# Designing a minibinder against an RNA 2'-phosphotransferase

The starting design is a 79-residue helical minibinder that lies across a probable RNA 2'-phosphotransferase from an unclassified Ruminococcus.

Target sequence: MKPCYYSFCCRLPGGGRFNDFIKCILAYLKHPRAFPPSAFHTSLHHFFLGGGHGIIIPRDGVEIPDKLYHVTFEKNLDNFLKEGISSACGVVFLTDSFQTLEDYLEWKQIHRKNWDKIFLLTINTKLCRKQGIGICKISRDREFIAQSVPPEAIVACEIFQERLASNRHGN

Starting design: MTKEEALEKGFEKLLEIIEDSGIKLTKEEEKKLKEFLNKAMATFGGDELLEKYDFSPAQVAFMFMIYAAMYLEKEAKKQ

The two are predicted to dock like this:
Amino acid sequence: MKPCYYSFCCRLPGGGRFNDFIKCILAYLKHPRAFPPSAFHTSLHHFFLGGGHGIIIPRDGVEIPDKLYHVTFEKNLDNFLKEGISSACGVVFLTDSFQTLEDYLEWKQIHRKNWDKIFLLTINTKLCRKQGIGICKISRDREFIAQSVPPEAIVACEIFQERLASNRHGN
Amino acid sequence: MTKEEALEKGFEKLLEIIEDSGIKLTKEEEKKLKEFLNKAMATFGGDELLEKYDFSPAQVAFMFMIYAAMYLEKEAKKQ
């Protein structure tokens, strides 16, 4: 691995691979001759491509909840339960917050009366870790991502509206 | 959701993630970053995915980062 003098420019308080990646991009955009992409190659490859595997790198010091949730339509359900959860972009959204799930469905313009056709999948994150699947917290809003969810980690499946009604009743 | 709206919401989410990580962007840096990320998205077929699938803003934010890494690796190979 080449020594990269840019790594000194990318060392930040509370640093992690995400911060280093962002700072490398910004340095390149500001001064492309001084910070050419070839100087970042090993860092970019290790950060997102992981030797070509596309592994999501967890942020340091962030604790992942034991359970996370994913919502899906009926058409995807059998495939997800059989093969696991994946996405064409290689990023699966997970959360432990029902409010975040409601916000997501509203953002997708799915009318509330159709929430009884939305399925809630419960994910055991320890089983994901057992299979080498990284989970990363990506915002203040209890949002998490993974590259995939193995089918063994899907430990429950229920109609979202029914589970949502049960939780609200306990208020 | 239109492709353009997905790109805008995804970029807004990415800015939140960057700020949460402790990085402060100037307006010029934000503009240059947005232009670059849209270019990377278009270069590697992300626009077509956004037309075909509904991705959350968080998913689009990380698509930006994946395609940015791919773009820079491609540029590094030209040297």

The binder's first and fourth helices cover a hydrophobic patch formed by the target's Phe18, Phe21, Ile22 and Phe48. Nearby, the first helix forms salt bridges with a charged target loop, while the binder's N-terminus rests against the target's Trp107.

Every structure here is a model, and each effect on binding is judged by computation, not measured. Each candidate is compared with its parent, the best design so far.

## The N-terminus

The first candidate changes the binder's Met1, which touches the target's Trp107, to Pro. This is predicted to strengthen binding greatly, and Pro1 is carried forward. Proline keeps the contact, while the binder's Phe55 gains a backbone hydrogen bond to that tryptophan. A rigid ring probably sits against the flat indole more readily than a flexible methionine does.

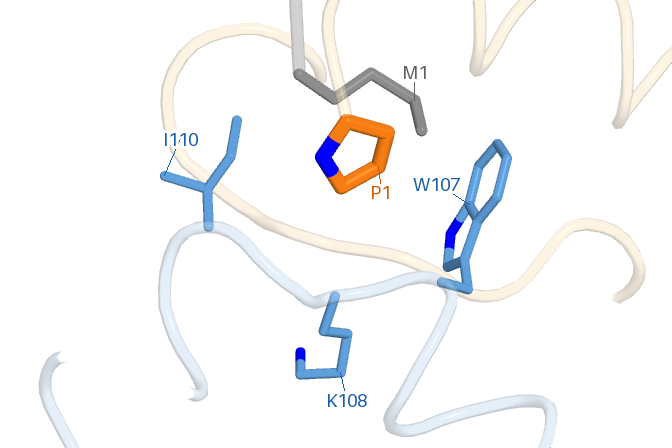
Met1 to Pro near the target's Trp107 and Lys108, with the old side chain gray, the new one orange and target residues blue. The close-ups each come from a single predicted structure, whose polar contacts are dashed; some don't hold up in repeat predictions, and the text doesn't count them.

Next, the binder's Pro1, resting on the target's Trp107, changes to Val. Computed binding goes down sharply. Valine still touches the tryptophan, which suggests that proline's shape or backbone restraint matters more than hydrophobic contact alone.

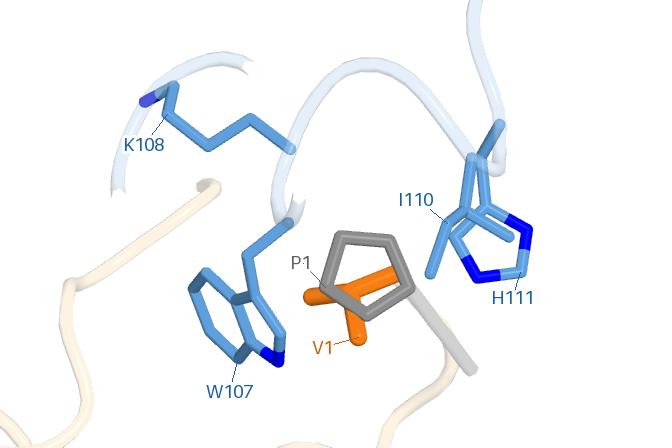
Pro1 to Val beside the target's Trp107, Lys108 and Ile110.

## The central helices and their edges

One candidate pairs Glu16 to Phe with Leu49 to Ile. The binder's Glu16 lies near the like-charged Asp141 of the target, and its Leu49 grazes the target's Ala88. The modelled interaction gets much weaker. Phe16 lies against target residues Ser139, Arg140 and Asp141, while Ile49 has no stable contact. An aromatic ring may suit this polar loop poorly, but either change could be responsible.

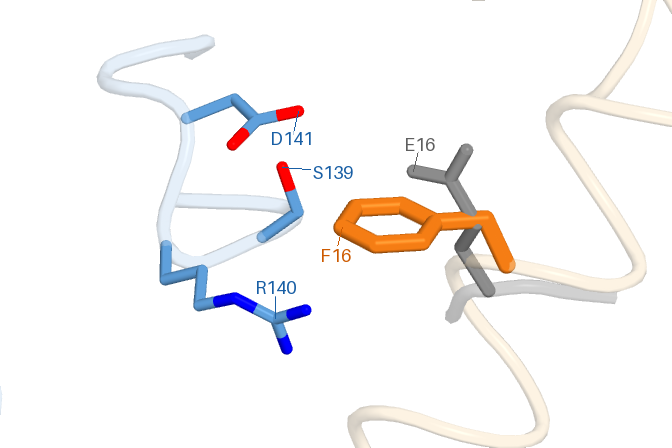
Glu16 to Phe beside the target's Ser139, Arg140 and Asp141.

Ile17 to Asn comes together with Phe62 to Val. The binder's Ile17 touches target residues Phe18, Ile138 and Ser139, and its Phe62 nestles among Phe48, Ile55, Ile57, Val91 and Ile145 of the target. The pair is expected to reduce affinity greatly. No reliable binding arrangement emerges, so new contacts cannot be described. Making one hydrophobic residue polar while shrinking another plausibly undermines the core of the interface.

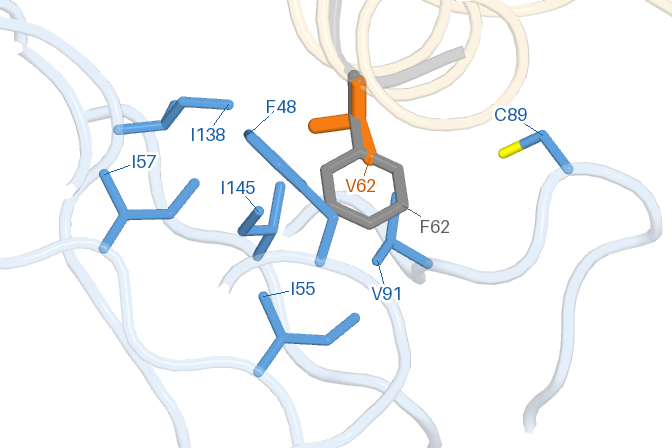
Phe62 to Val, overlaid on the earlier design's pose, among the target's Phe48, Val91 and Ile145.

The binder's Glu73, which lies against the target's His45, changes to Asp. Computed binding goes down. Aspartate only brushes the target's Phe40 and Thr42, so it seems to keep the charge without the reach needed for the histidine.

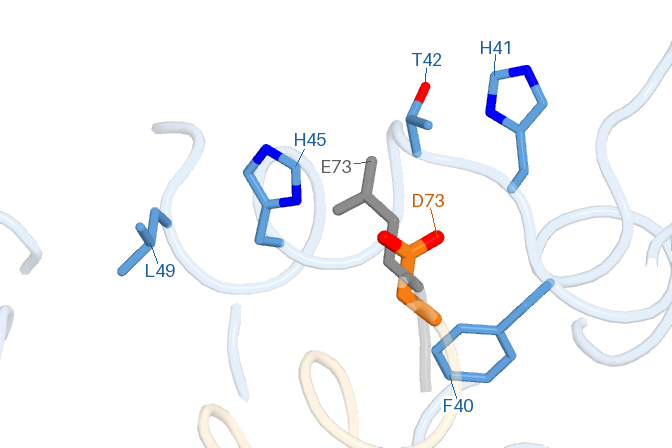
Glu73 to Asp near the target's Phe40, Thr42 and His45.

Another candidate combines Glu19 to Tyr with Glu73 to Leu. The binder's Glu19 has no lasting target contact, whereas its Glu73 meets the target's His45. These changes are predicted to weaken binding considerably. Tyr19 also finds no partner, and Leu73 moves to the target's Leu44 and Phe48. Losing the histidine contact may again be costly, although the tyrosine's effect cannot be separated out.

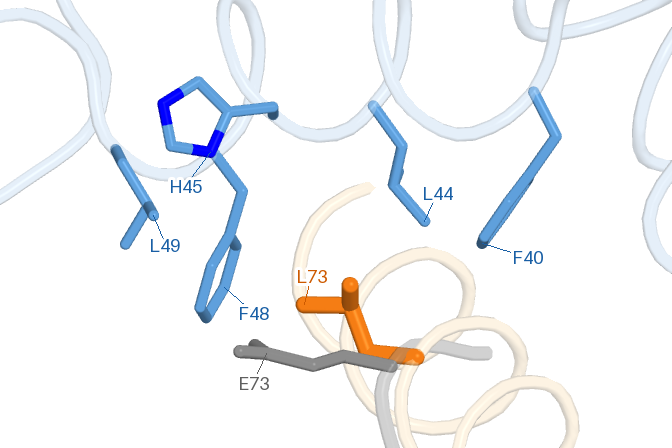
Glu73 to Leu among the target's Leu44, His45 and Phe48.

## Along the first helix

The binder's Ala6, in glancing contact with the target's Trp107, changes to Gly. The modelled interaction becomes far weaker. Glycine makes no consistent target contact, and its flexibility may also loosen the start of the helix.

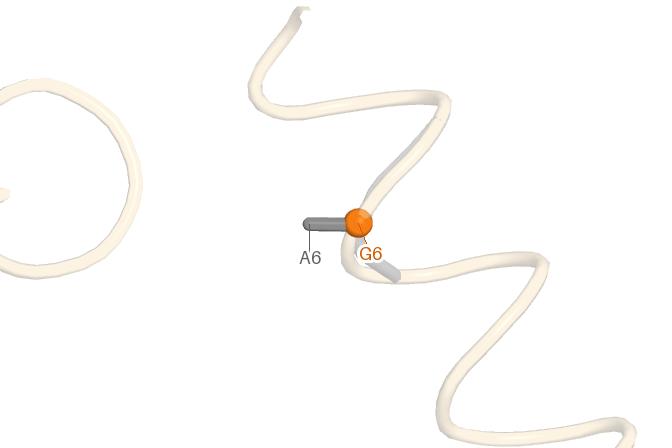
Ala6 to Gly, with the old binder overlaid on the new pose and no target residue close enough to draw.

Asp20 to Met replaces a binder residue that forms a salt bridge with the target's Arg140. A large drop in affinity is expected. Methionine touches the target's Ser139 and Arg140 but cannot pair with a charge, and the binder's Lys13 loses its bridge to the target's Asp141. The acid probably helps hold this stretch of helix against the loop.

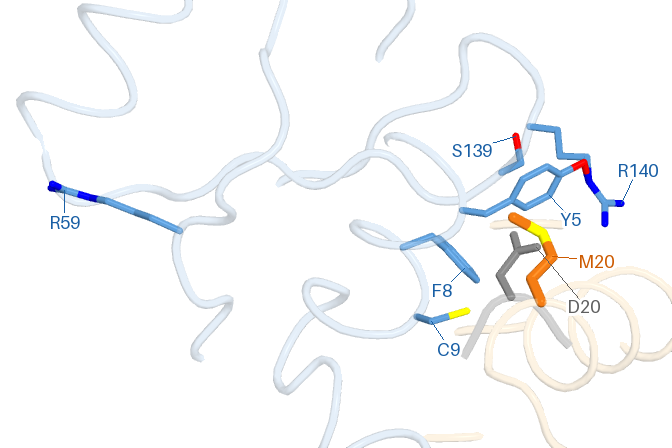
Asp20 to Met near the target's Arg59, Ser139 and Arg140.

The binder's Ala6, at the fringe of the target's Trp107, now changes to Phe. Computed binding falls steeply. The new ring makes fuller contact with the tryptophan, but the binder's Phe55 loses the target's Ala88. Taken with the glycine result, this suggests that alanine supports the helix without crowding its surroundings.

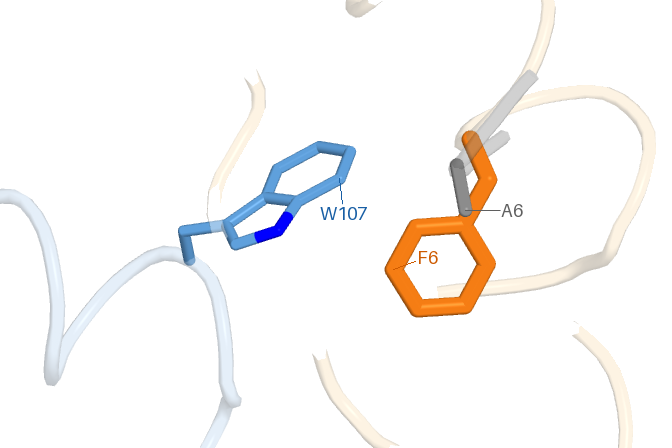
Ala6 to Phe beside the target's Trp107.

Ile17 to Met is tried with Lys32 to Arg. The binder's Ile17 meets the target's Phe18, Ile138 and Ser139, while its Lys32 skims the target's Leu29. The modelled interaction gets weaker. Met17 keeps the hydrophobic partners but loses the serine, and Arg32 only grazes the target's Leu29 and Lys30. Branched isoleucine may fit better, though neither change is tested alone.

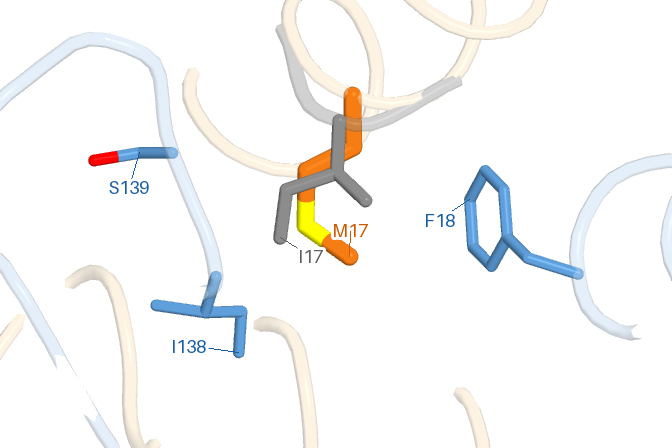
Ile17 to Met beside the target's Phe18, Ile138 and Ser139.

## The target's aromatic surfaces

The next candidate changes Ser56 to Ala and Tyr71 to Phe. The binder's Ser56 sits against the target's Phe93 and Tyr104, and its Tyr71 has no stable target contact. Together they are expected to enhance affinity, and both join Pro1 in the new parent. Ala56 keeps the same neighbors, Phe71 meets the target's Tyr28, and the binder's Glu75 hydrogen-bonds to that tyrosine. Each change removes a hydroxyl, which may suit these aromatic surroundings, but the credit cannot be divided.

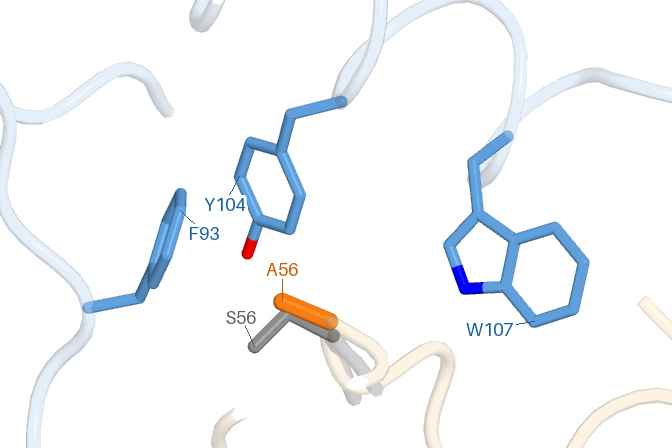
Ser56 to Ala among the target's Phe93, Tyr104 and Trp107.

The binder's Lys9, lying against the target's Trp107, changes to Arg. Computed binding stays about the same, and the parent is retained. Arginine keeps the contact, presumably because either long, positive side chain can lie along an indole ring.

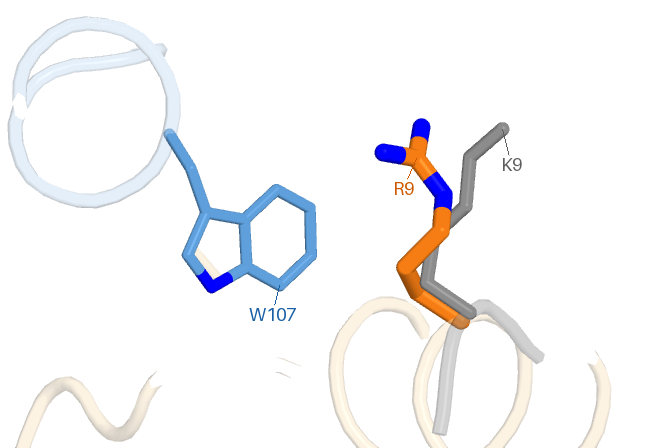
Lys9 to Arg beside the target's Trp107.

Met65 to Leu alters a binder residue touching the target's Phe18, Phe21 and Phe48. The modelled interaction is essentially unchanged, so methionine stays. Leucine no longer reaches the target's Phe48, while the binder's Phe62 picks up the target's Ile55. The pocket appears to accept either of these similarly sized hydrophobic residues.

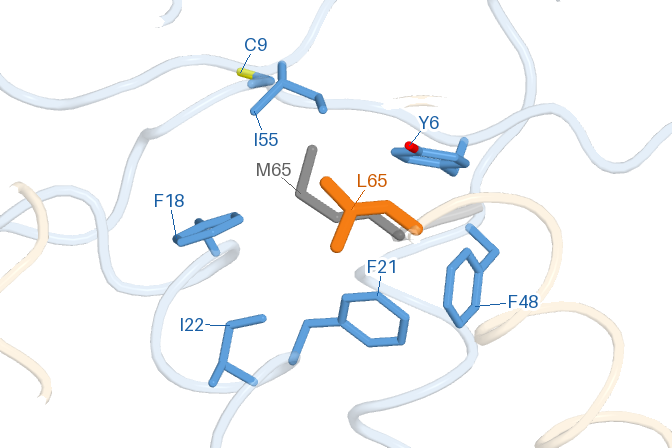
Met65 to Leu among the target's Phe18, Phe21 and Phe48.

## The charged loop and the hydrophobic patch

Asp20 to Met returns, this time with Ala56 to Glu. The binder's Asp20 pairs with the target's Arg140, and its Ala56 touches the target's Phe93 and Tyr104. The combination is predicted to weaken binding substantially. Glu56 keeps the aromatic neighbors, but Met20 forms no salt bridge, and the binder's Lys13 again loses the target's Asp141. Methionine alone caused a large predicted loss in the earlier parent, so glutamate's contribution is unclear.

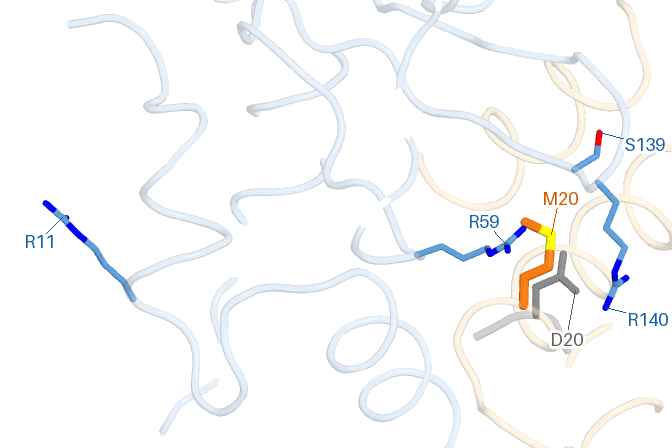
Asp20 to Met near the target's Arg11, Ser139 and Arg140.

Changing the binder's Asp20 to Lys reverses the charge facing its salt-bridge partner, the target's Arg140. Computed binding goes down a long way. The binder adopts a different pose, with no persistent target contact for Lys20. Repulsion may contribute, but since neutral methionine also fares poorly, the missing acid is the likely common cause.

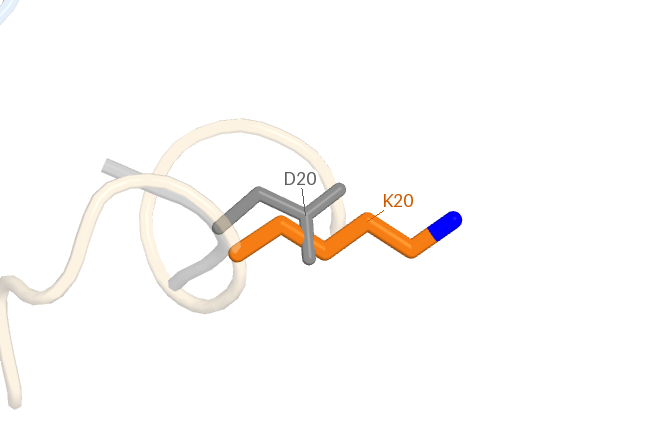
Asp20 to Lys, with the old binder overlaid on the new pose and no target residue near enough to show.

Ala69 to Lys accompanies Leu72 to Glu. The binder's Ala69 faces the target's Phe21 and Phe48, and its Leu72 meets the target's Ile25, Tyr28 and Phe35. Affinity is expected to fall markedly. Lys69 now touches the target's Leu44, while Glu72 lies by the target's Phe40 and hydrogen-bonds to the backbone of its His41. The binder's Phe71 and Glu75 both lose the target's Tyr28. The charges probably cannot settle on the hydrophobic patch, though their separate effects are unknown.

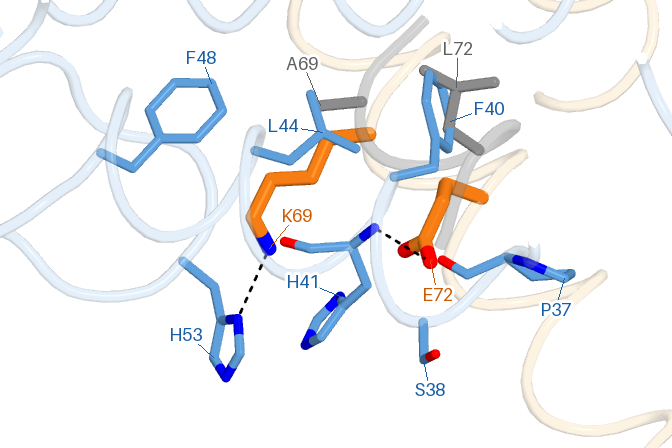
Leu72 to Glu and Ala69 to Lys near the target's Phe40, His41, Leu44 and Phe48.

The binder's Leu14, which lightly touches the target's Phe18, changes to Pro. This is predicted to weaken binding. Proline grazes the target's Ile22, the binder's Ile17 loses the target's Ile138, and the binder's Ser21 loses the target's Phe18 and a backbone hydrogen bond to its Asn19. A proline in mid-helix probably distorts the backbone that positions these residues.

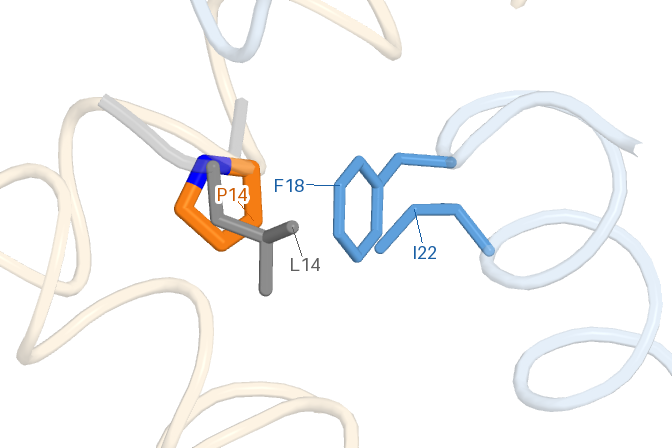
Leu14 to Pro near the target's Phe18 and Ile22.

## The whole interface

The best design carries Met1 to Pro, Ser56 to Ala and Tyr71 to Phe. It is predicted to bind far more strongly than the starting design, and its interface is modelled with confidence.

Final design: PTKEEALEKGFEKLLEIIEDSGIKLTKEEEKKLKEFLNKAMATFGGDELLEKYDFAPAQVAFMFMIYAAMFLEKEAKKQ

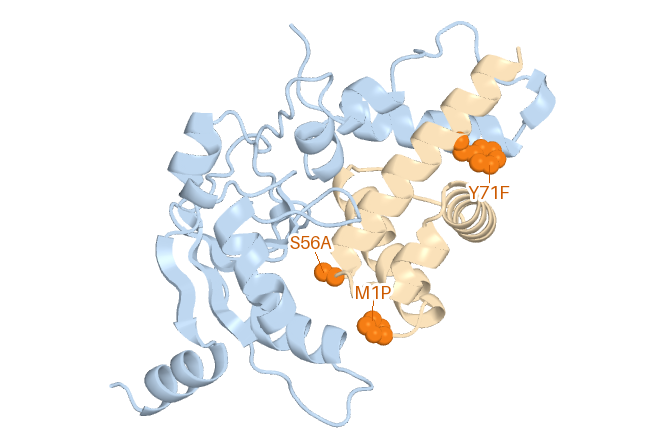
The final complex, with the target pale blue, the binder pale orange and side chains that differ from the start as orange spheres.

Around the target's Trp107, the predictions favor a binder with proline at position 1, alanine at 6, and lysine or arginine at 9. They favor aspartate at binder position 20 facing the target's Arg140, and glutamate at 73, long enough to reach the target's His45.

Across the hydrophobic surface, the models favor the binder's Ile17, Phe62, Ala69 and Leu72, although these were only changed in pairs, with methionine or leucine at 65. The binder's Ala56 and Phe71 are favored together beside the target's aromatic rings.

The predictions argue against removing the acid at binder position 20, putting glycine or a bulky ring at 6, placing proline in the middle of the first helix, or bringing charges onto the hydrophobic patch.